The surface this binder covers is formed mainly by two helical stretches of 6,7-dimethyl-8-ribityllumazine synthase, a riboflavin biosynthesis enzyme from Pseudomonadota. Small and nonpolar side chains lie among charged ones there, and a 63-residue minibinder lays two helices across them.

Target sequence: MGRYAQIFEFEPNEDGKGLRIGIVMSRFNIDICEGLLSSCKASLVKHGVGLEDIRIATVSGALEIPLTLKKMAESGKYDALIALGSVVRGDTYHFEVVSNESASGIMRVGLDTGVPIANAILTTDTEHQATARMSEKGSEAGRVAIEMVRLLQAL

Starting binder: VVDEDFIEILRERFEHILRLFLKRLREMEENGEEPSPEELQEPYDIFVKNMRFLFKDFEEYQQ

Co-folded model of the target and the binder:
């Protein structure tokens, strides 16, 4: 029985046991991205994903993430995917282009393939804002990937 | 008995969090200006925030 009386709820399910997870991580701002990764890895393992079932590919920047995710999603080797990155605002419109187009591309891949993708590409005004968020957002990405797989399986 | 794989993950996270904190302190010193107590508060707050998530993960894993 769910939390909403008289209405069935697909309850959140964070059981990651047996799930195969693919990660695509940007090498741009690598220190922050590795912080996202360490927290994401801890979250996945905490929820039962085996380390041997996690695979990672690294790419130059956030704009390279959607195509890499598409290849992974189409392979049939992964139950869920995770994008890790950090885009920090500069003095040009480039920040908005990278931020918007990477997010749009990732959304498109998930919708086209049916493979859930947790997007943890940080888009911040400063590097310090990203450092302050890396643990929380990395952990959230791991949990969201698992929850989405289990929800889609139950639907 | 704690899972060695999970402990190793937490160790890597701690070392990374500490390295970023120390890197920030070195960068502030390299600017040629002694940071004020107020300026030091930011890197300290970020360090503490990230450490709190690490401790939360450890506590939740043991349950």
């Amino acid at each position: 029985m769910g939390r909403y009386a008289q209405i069935f709820e697909f309850e959140p399910n964070e059981d990651g046991k047996g799930l195969r997870i693919g990660i695509v991580m940007s090498r741009f701002n690598i220190d922050i991205c590795e912080g996202l990764l360490s927290s994401c890895k801890a979250s996945l393992v905490k929820h039962g994903v085996g380390l041997e079932d996690i695979r990672i590919a690294t790419v130059s920047g956030a704009l390279e993430i959607p195509l890499t995710l598409k290849k992974m999603a189409e392979s049939g080797k992964y139950d869920a995917l995770i994008a890790l990155g950090s885009v920090v605002r500069g003095d040009t419109y480039h920040f908005e282009v990278v931020s918007n187009e990477s997010a749009s591309g990732i959304m498109r891949v998930g919708l086209d393939t049916g493979v859930p993708i947790a997007n943890a590409i940080l888009t911040t005004d400063t590097e310090h804002q990203a450092t302050a968020r890396m643990s929380e957002k990395g952990s959230e990405a791991g949990r969201v990937a698992i929850e989405m797989v289990r929800l889609l399986q139950a639907l | 008995v704690v899972d060695e794989d999970f402990i190793e993950i937490l160790r890597e996270r701690f070392e990374h969090i500490l390295r970023l904190f120390l890197k920030r302190l070195r960068e502030m010193e390299e600017n040629g200006e002694e940071p004020s107590p107020e300026e030091l508060q930011e890197p300290y707050d970020i360090f503490v925030k990230n450490m709190r998530f690490l401790f939360k993960d450890f506590e939740e894993y043991q349950q």

Every structure and outcome here is a computed prediction, untested by experiment. Each variant adds mutations to the template, the best binder so far. Target residues are always marked as such; all others are the binder's.

Gain, loss or no change from Ile9 to Leu, His16 to Trp and Lys49 to Ser?

Result: A predicted loss, so the starting design remains the template. Trp16 lacks the histidine's hydrogen bonds to the backbone of target Asp31 and Gly35, Ser49 loses contact with target Ala132, and Leu9 gives up target Leu51. The lost hydrogen bonds may matter, but the three effects cannot be separated.

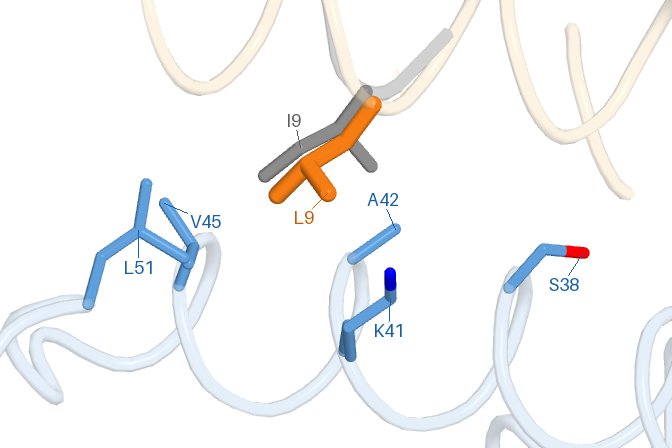
Ile9 to Leu near target Lys41, Ala42, Val45 and Leu51, with the old side chain gray, the new one orange and target residues blue. Throughout, dashed lines are the polar contacts of just the one model drawn; the text follows the consensus of the predictions, so the two can differ.

Do Phe6 to Ser, Arg13 to Met and Lys23 to Met weaken or strengthen binding?

Result: They greatly weaken predicted binding, leaving no reliable bound arrangement. In the template, Phe6 covers target Ala42, Val45 and Lys46, Arg13 lies against target Ser38 and Ser39, and Lys23 pairs with target Asp31. Removing both an aromatic ring and a salt bridge plausibly costs too much.

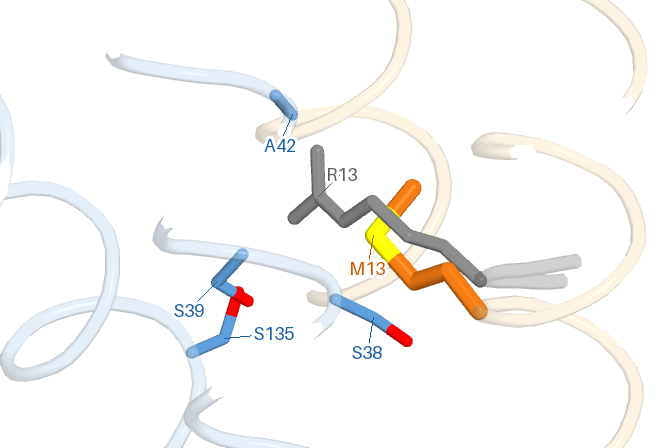
Arg13 to Met near target Ser38, Ser39, Ala42 and Ser135.

Do Phe6 to Gln, Lys23 to Asn and Glu60 to Trp strengthen the binder's hold?

Result: No, modelled binding gets far weaker, and the binder cannot be placed with confidence. The ring at position 6 is gone again, along with salt bridges from Lys23 to target Asp31 and from Glu60 to target Lys46. Suspicion falls on positions 6 and 23, shared with the previous variant.

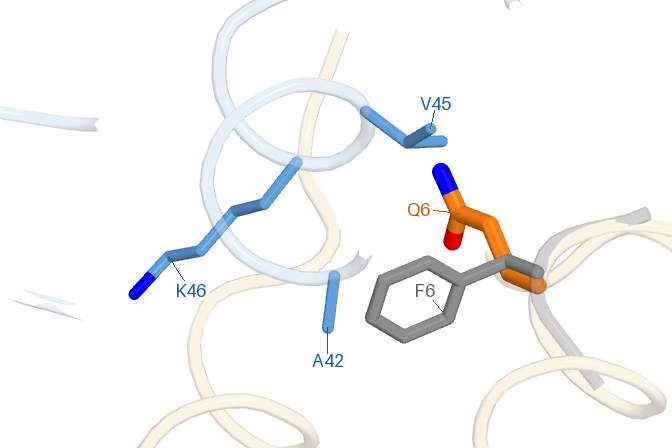
Phe6 to Gln beside target Ala42, Val45 and Lys46.

Do Leu20 to Met and Arg24 to Met impair binding?

Result: No, they improve predicted binding, and this variant becomes the template. Met20 rests against target Asp31 and Thr131, where leucine met target Asp31 and Met134. Met24 stays against target His128 without the arginine's hydrogen bond, and Glu42 now bonds to that histidine. Flexible, nonpolar side chains seem to suit this patch.

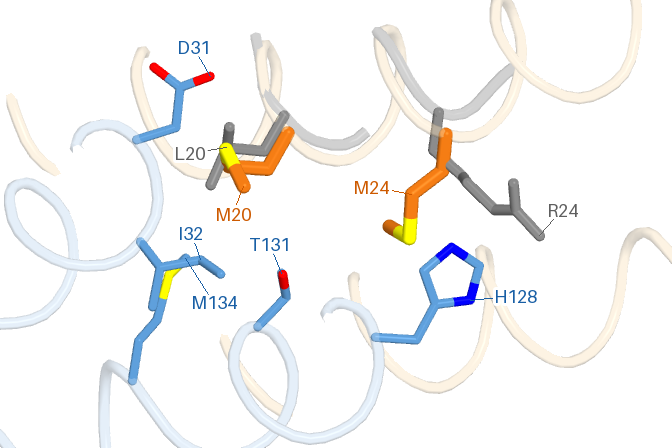
Leu20 to Met and Arg24 to Met near target Asp31, His128, Thr131 and Met134.

So if I introduce Glu12 to Gln and Lys49 to Glu, does binding go down?

Result: No, it is predicted to hold steady, and the template stays. Gln12 only grazes target Lys41, formerly a salt bridge partner. Glu49 loses the hydrogen bond to target Ala132 and sits near the like charge of target Glu136. These contacts look worse and do not explain the tolerance.

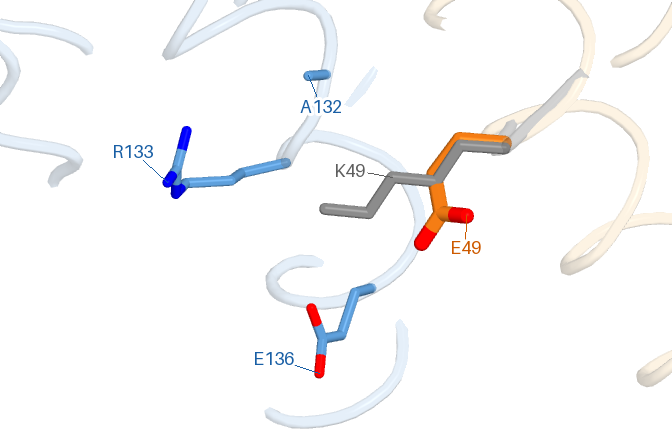
Lys49 to Glu near target Ala132, Arg133 and Glu136.

Gain, loss or no change from Glu12 to Asp, Met20 to Gln and Ile46 to Arg?

Result: A large computed loss, with no dependable model of the complex. The template's Ile46 nestles against target His128, Thr131 and Ala132, where a long, charged arginine may fit poorly. Making position 20 polar and shortening the acid that reaches target Lys41 could also contribute.

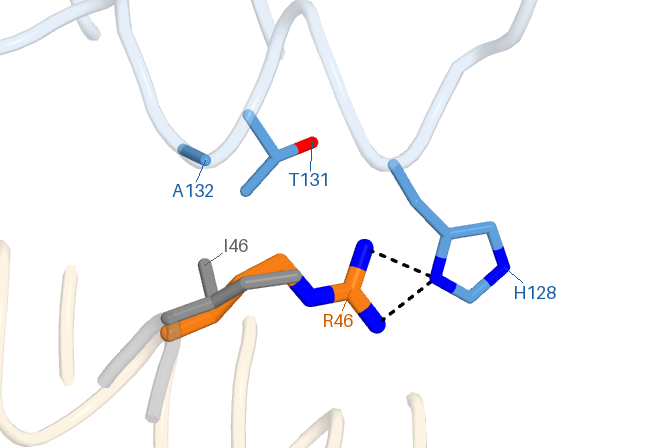
Ile46 to Arg beside target His128, Thr131 and Ala132.

Do Phe6 to Tyr, Ile9 to Leu and Phe53 to Val weaken or strengthen binding?

Result: They strengthen predicted binding, and all three are carried forward. Each keeps its partners, with Tyr6 and Leu9 around target Ala42 and Val45, and Val53 against target Ser135 and Glu136. New hydrogen bonds join Arg13 to target Ser135 and Asp57 to target Ser139, perhaps because the smaller valine lets the helices settle differently.

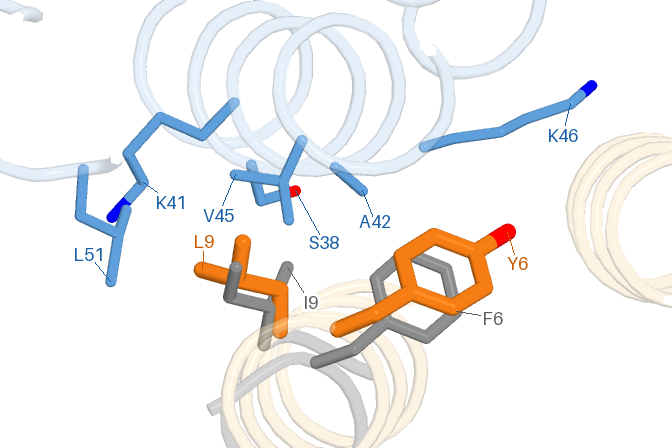
Ile9 to Leu and Phe6 to Tyr near target Lys41, Ala42, Val45 and Lys46.

Do Ile7 to Val, Arg13 to Asp and His16 to Gln tighten the binder's grip?

Result: No, modelled binding stays roughly where it was, so the template is unchanged. Position 7 makes no lasting contact either way. Asp13 hydrogen-bonds to target Ser38 and Ser39, while Gln16 keeps the bond to the backbone of target Asp31 but loses target Gly35 and Met134. A new salt bridge from Lys49 to target Glu136 may compensate.

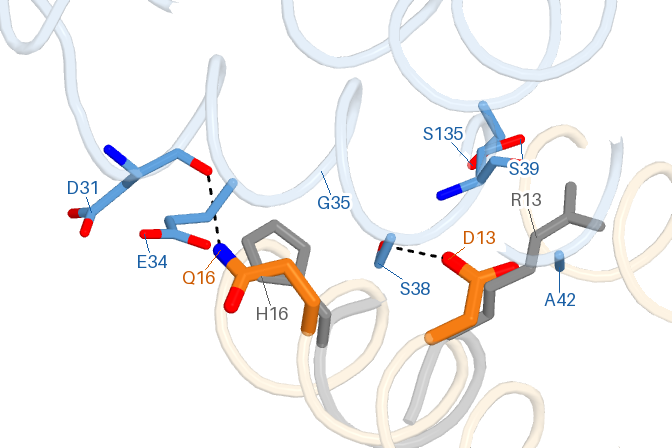
His16 to Gln and Arg13 to Asp near target Asp31, Gly35, Ser38 and Ser39.

Do Arg13 to Asn and Met20 to Asn impair binding?

Result: No; predicted binding is left intact, though neither mutation is kept. Asn13 hydrogen-bonds to target Ser38. Asn20 retains the methionine's neighbors and bonds to the backbone of target Asp31, while His16 loses its bonds to the target backbone. The gains and losses may simply cancel.

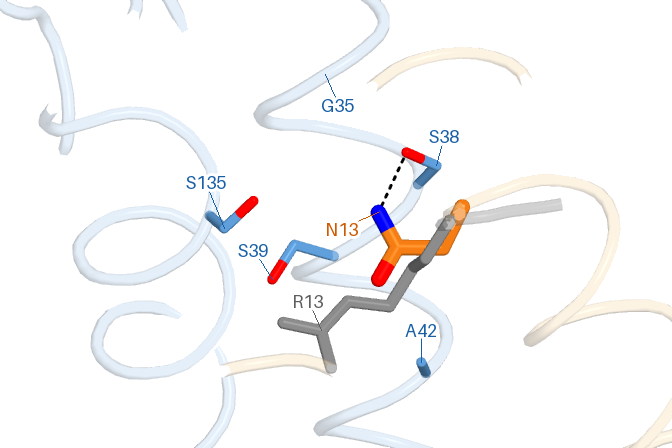
Arg13 to Asn near target Ser38, Ser39 and Ser135.

So if I introduce Arg13 to Glu, Arg19 to Lys and Pro37 to Glu, does binding go down?

Result: No, it goes up in the prediction, giving a new template. Glu13 keeps a hydrogen bond to target Ser39, and Lys19 forms a salt bridge with target Asp31, which Arg19 had ceased to contact. Glu37 has no steady target partner, although replacing proline might stabilize the binder's second helix.

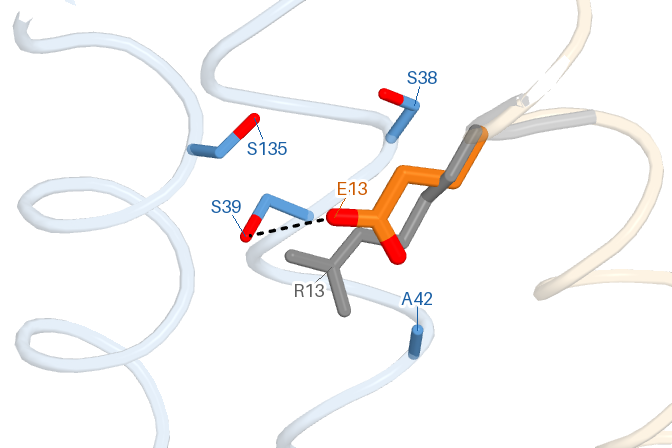
Arg13 to Glu near target Ser38, Ser39 and Ser135.

Gain, loss or no change from Asp3 to Leu, Met20 to Tyr and Ile46 to Gln?

Result: A large predicted loss. Gln46 keeps target Ala132 but lets go of target His128 and Thr131, and Leu3 loses a glancing contact with target Val45. Tyr20 adds a hydrogen bond to the backbone of target Ile32, yet farther along Tyr6 and Leu9 both lose target Ala42. The bulky ring may shift the helix while glutamine loosens the packing.

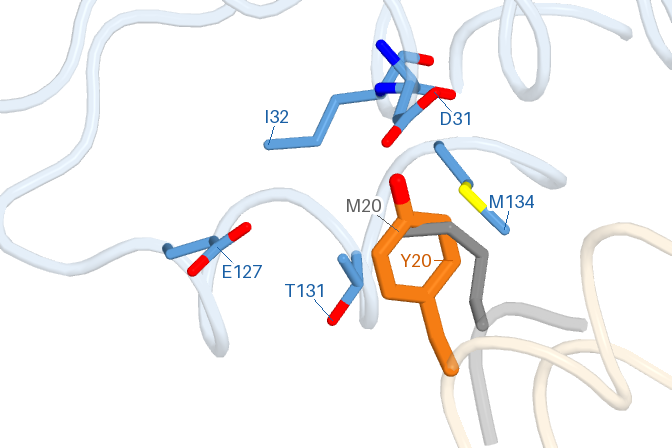
Met20 to Tyr near target Asp31, Ile32, Thr131 and Met134.

Do His16 to Lys, Asn50 to Thr and Glu60 to Tyr weaken or strengthen binding?

Result: They sharply weaken computed binding, and the binder's placement becomes uncertain. In the template, His16 hydrogen-bonds to the backbone of target Asp31 and Gly35, and Asn50 to that of target Thr131 and Ser135. Such bonds need precise geometry, which the replacements probably miss. Tyr60 also cannot form the salt bridge to target Lys46.

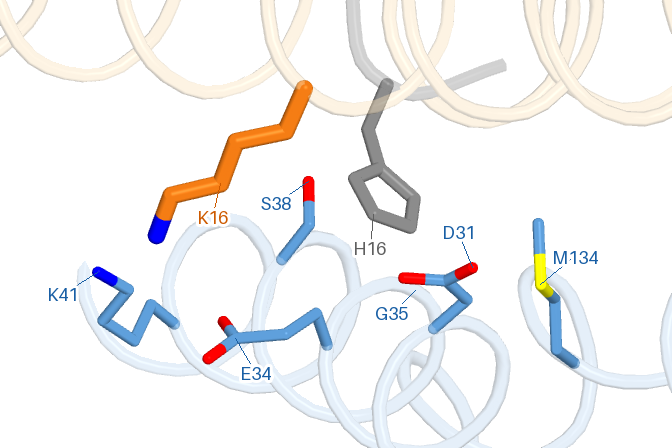
His16 to Lys near target Asp31, Glu34, Gly35 and Met134.

Do Val1 to Met and Val53 to Thr strengthen the binder's hold?

Result: No, expected binding is about the same, and the template stands. Neither residue at position 1 holds onto the target. Thr53 keeps target Ser135 but loses target Glu136; being close to valine in shape, it may serve similarly on this polar patch.

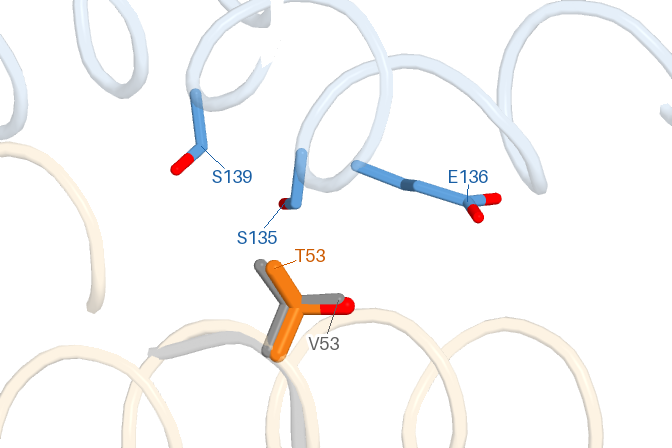
Val53 to Thr beside target Ser135, Glu136 and Ser139.

Do Glu4 to Met, Pro43 to Val and Gln62 to Leu impair binding?

Result: No, they improve modelled binding and join the template. Positions 4 and 62 make no stable target contact, and Val43 only brushes target His128, so direct contacts explain little. Removing a helical proline may improve the fit elsewhere: Met24 now reaches target Thr131, and the backbone of Asp57 hydrogen-bonds to target Lys46.

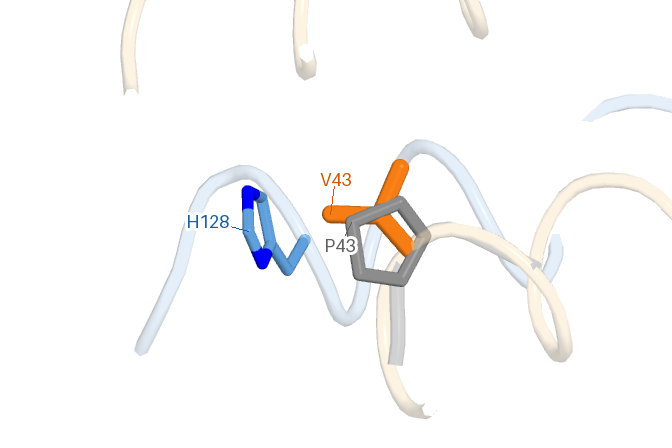
Pro43 to Val near target His128.

So if I introduce Asp5 to Asn, Tyr6 to Glu and Lys49 to Ile, does binding go down?

Result: Yes, predicted binding drops steeply, and no trustworthy complex emerges. The template's Asp5 touches target Leu51, Tyr6 covers target Ala42 and Lys46, and Lys49 bonds to the backbone of target Ala132. Since Lys49 has been replaced once without evident cost, losing the ring at position 6 is the likelier cause.

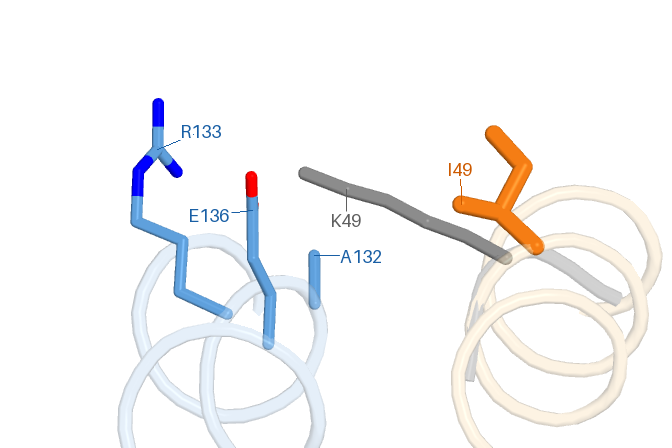
Lys49 to Ile, with the variant laid onto the template's pose, near target Ala132, Arg133 and Glu136.

Gain, loss or no change from Ile46 to Phe and Tyr61 to Trp?

Result: A predicted loss, so neither is kept. Trp61 rests against target Lys46 as tyrosine did. Phe46 keeps target Thr131 but trades target His128 and Ala132 for target Met134, and Met24 also loses target His128. The ring may be too large for the space that isoleucine fills.

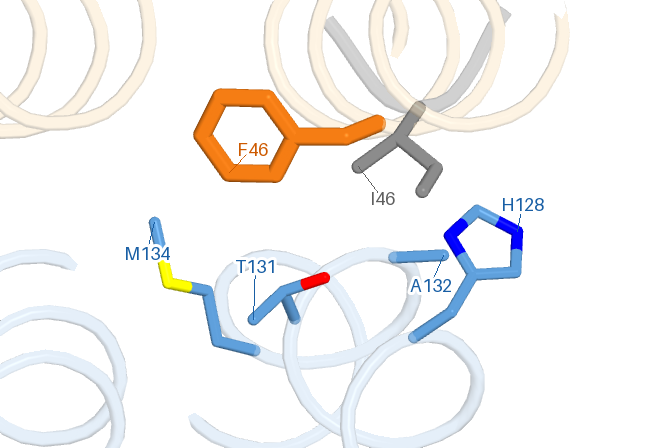
Ile46 to Phe near target His128, Thr131, Ala132 and Met134.

The best design overall is the template that gains Met4, Val43 and Leu62, having already acquired Tyr6, Leu9, Glu13, Lys19, Met20, Met24, Glu37 and Val53. It is predicted to bind far better than the start, although the Lys19 salt bridge does not persist in it.

Final binder: VVDMDYIELLREEFEHILKMFLKMLREMEENGEEPSEEELQEVYDIFVKNMRVLFKDFEEYLQ

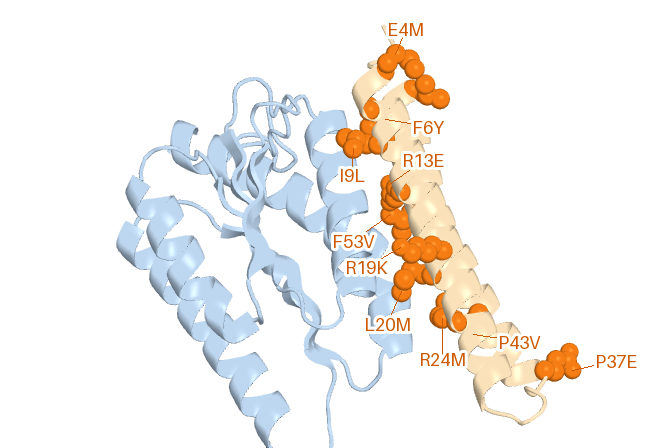
The whole final complex, with the target pale blue, the binder pale orange and side chains that differ from the start as orange spheres.

What, then, does this target want? Because mutations always come in groups here, each lesson is an inference. The predictions favor an aromatic ring at position 6 and an aliphatic side chain at 9 over target Ala42 and Val45. At the other end, they favor methionines at 20 and 24 and isoleucine at 46 around target His128 and Thr131.

Between these patches, they favor His16 and Asn50 hydrogen-bonding to the target backbone, with glutamine tolerated at 16, and a polar residue at 13 facing target Ser38 and Ser39. A small side chain suffices at 53. The favored designs also retain salt bridges from Lys23 to target Asp31 and from Asp57 and Glu60 to target Lys46, and shed the prolines at 37 and 43.

The changes to avoid, on these predictions, are a nonaromatic polar residue at 6, tryptophan or lysine at 16, a bulky ring at 20, and a polar, charged or aromatic replacement for Ile46.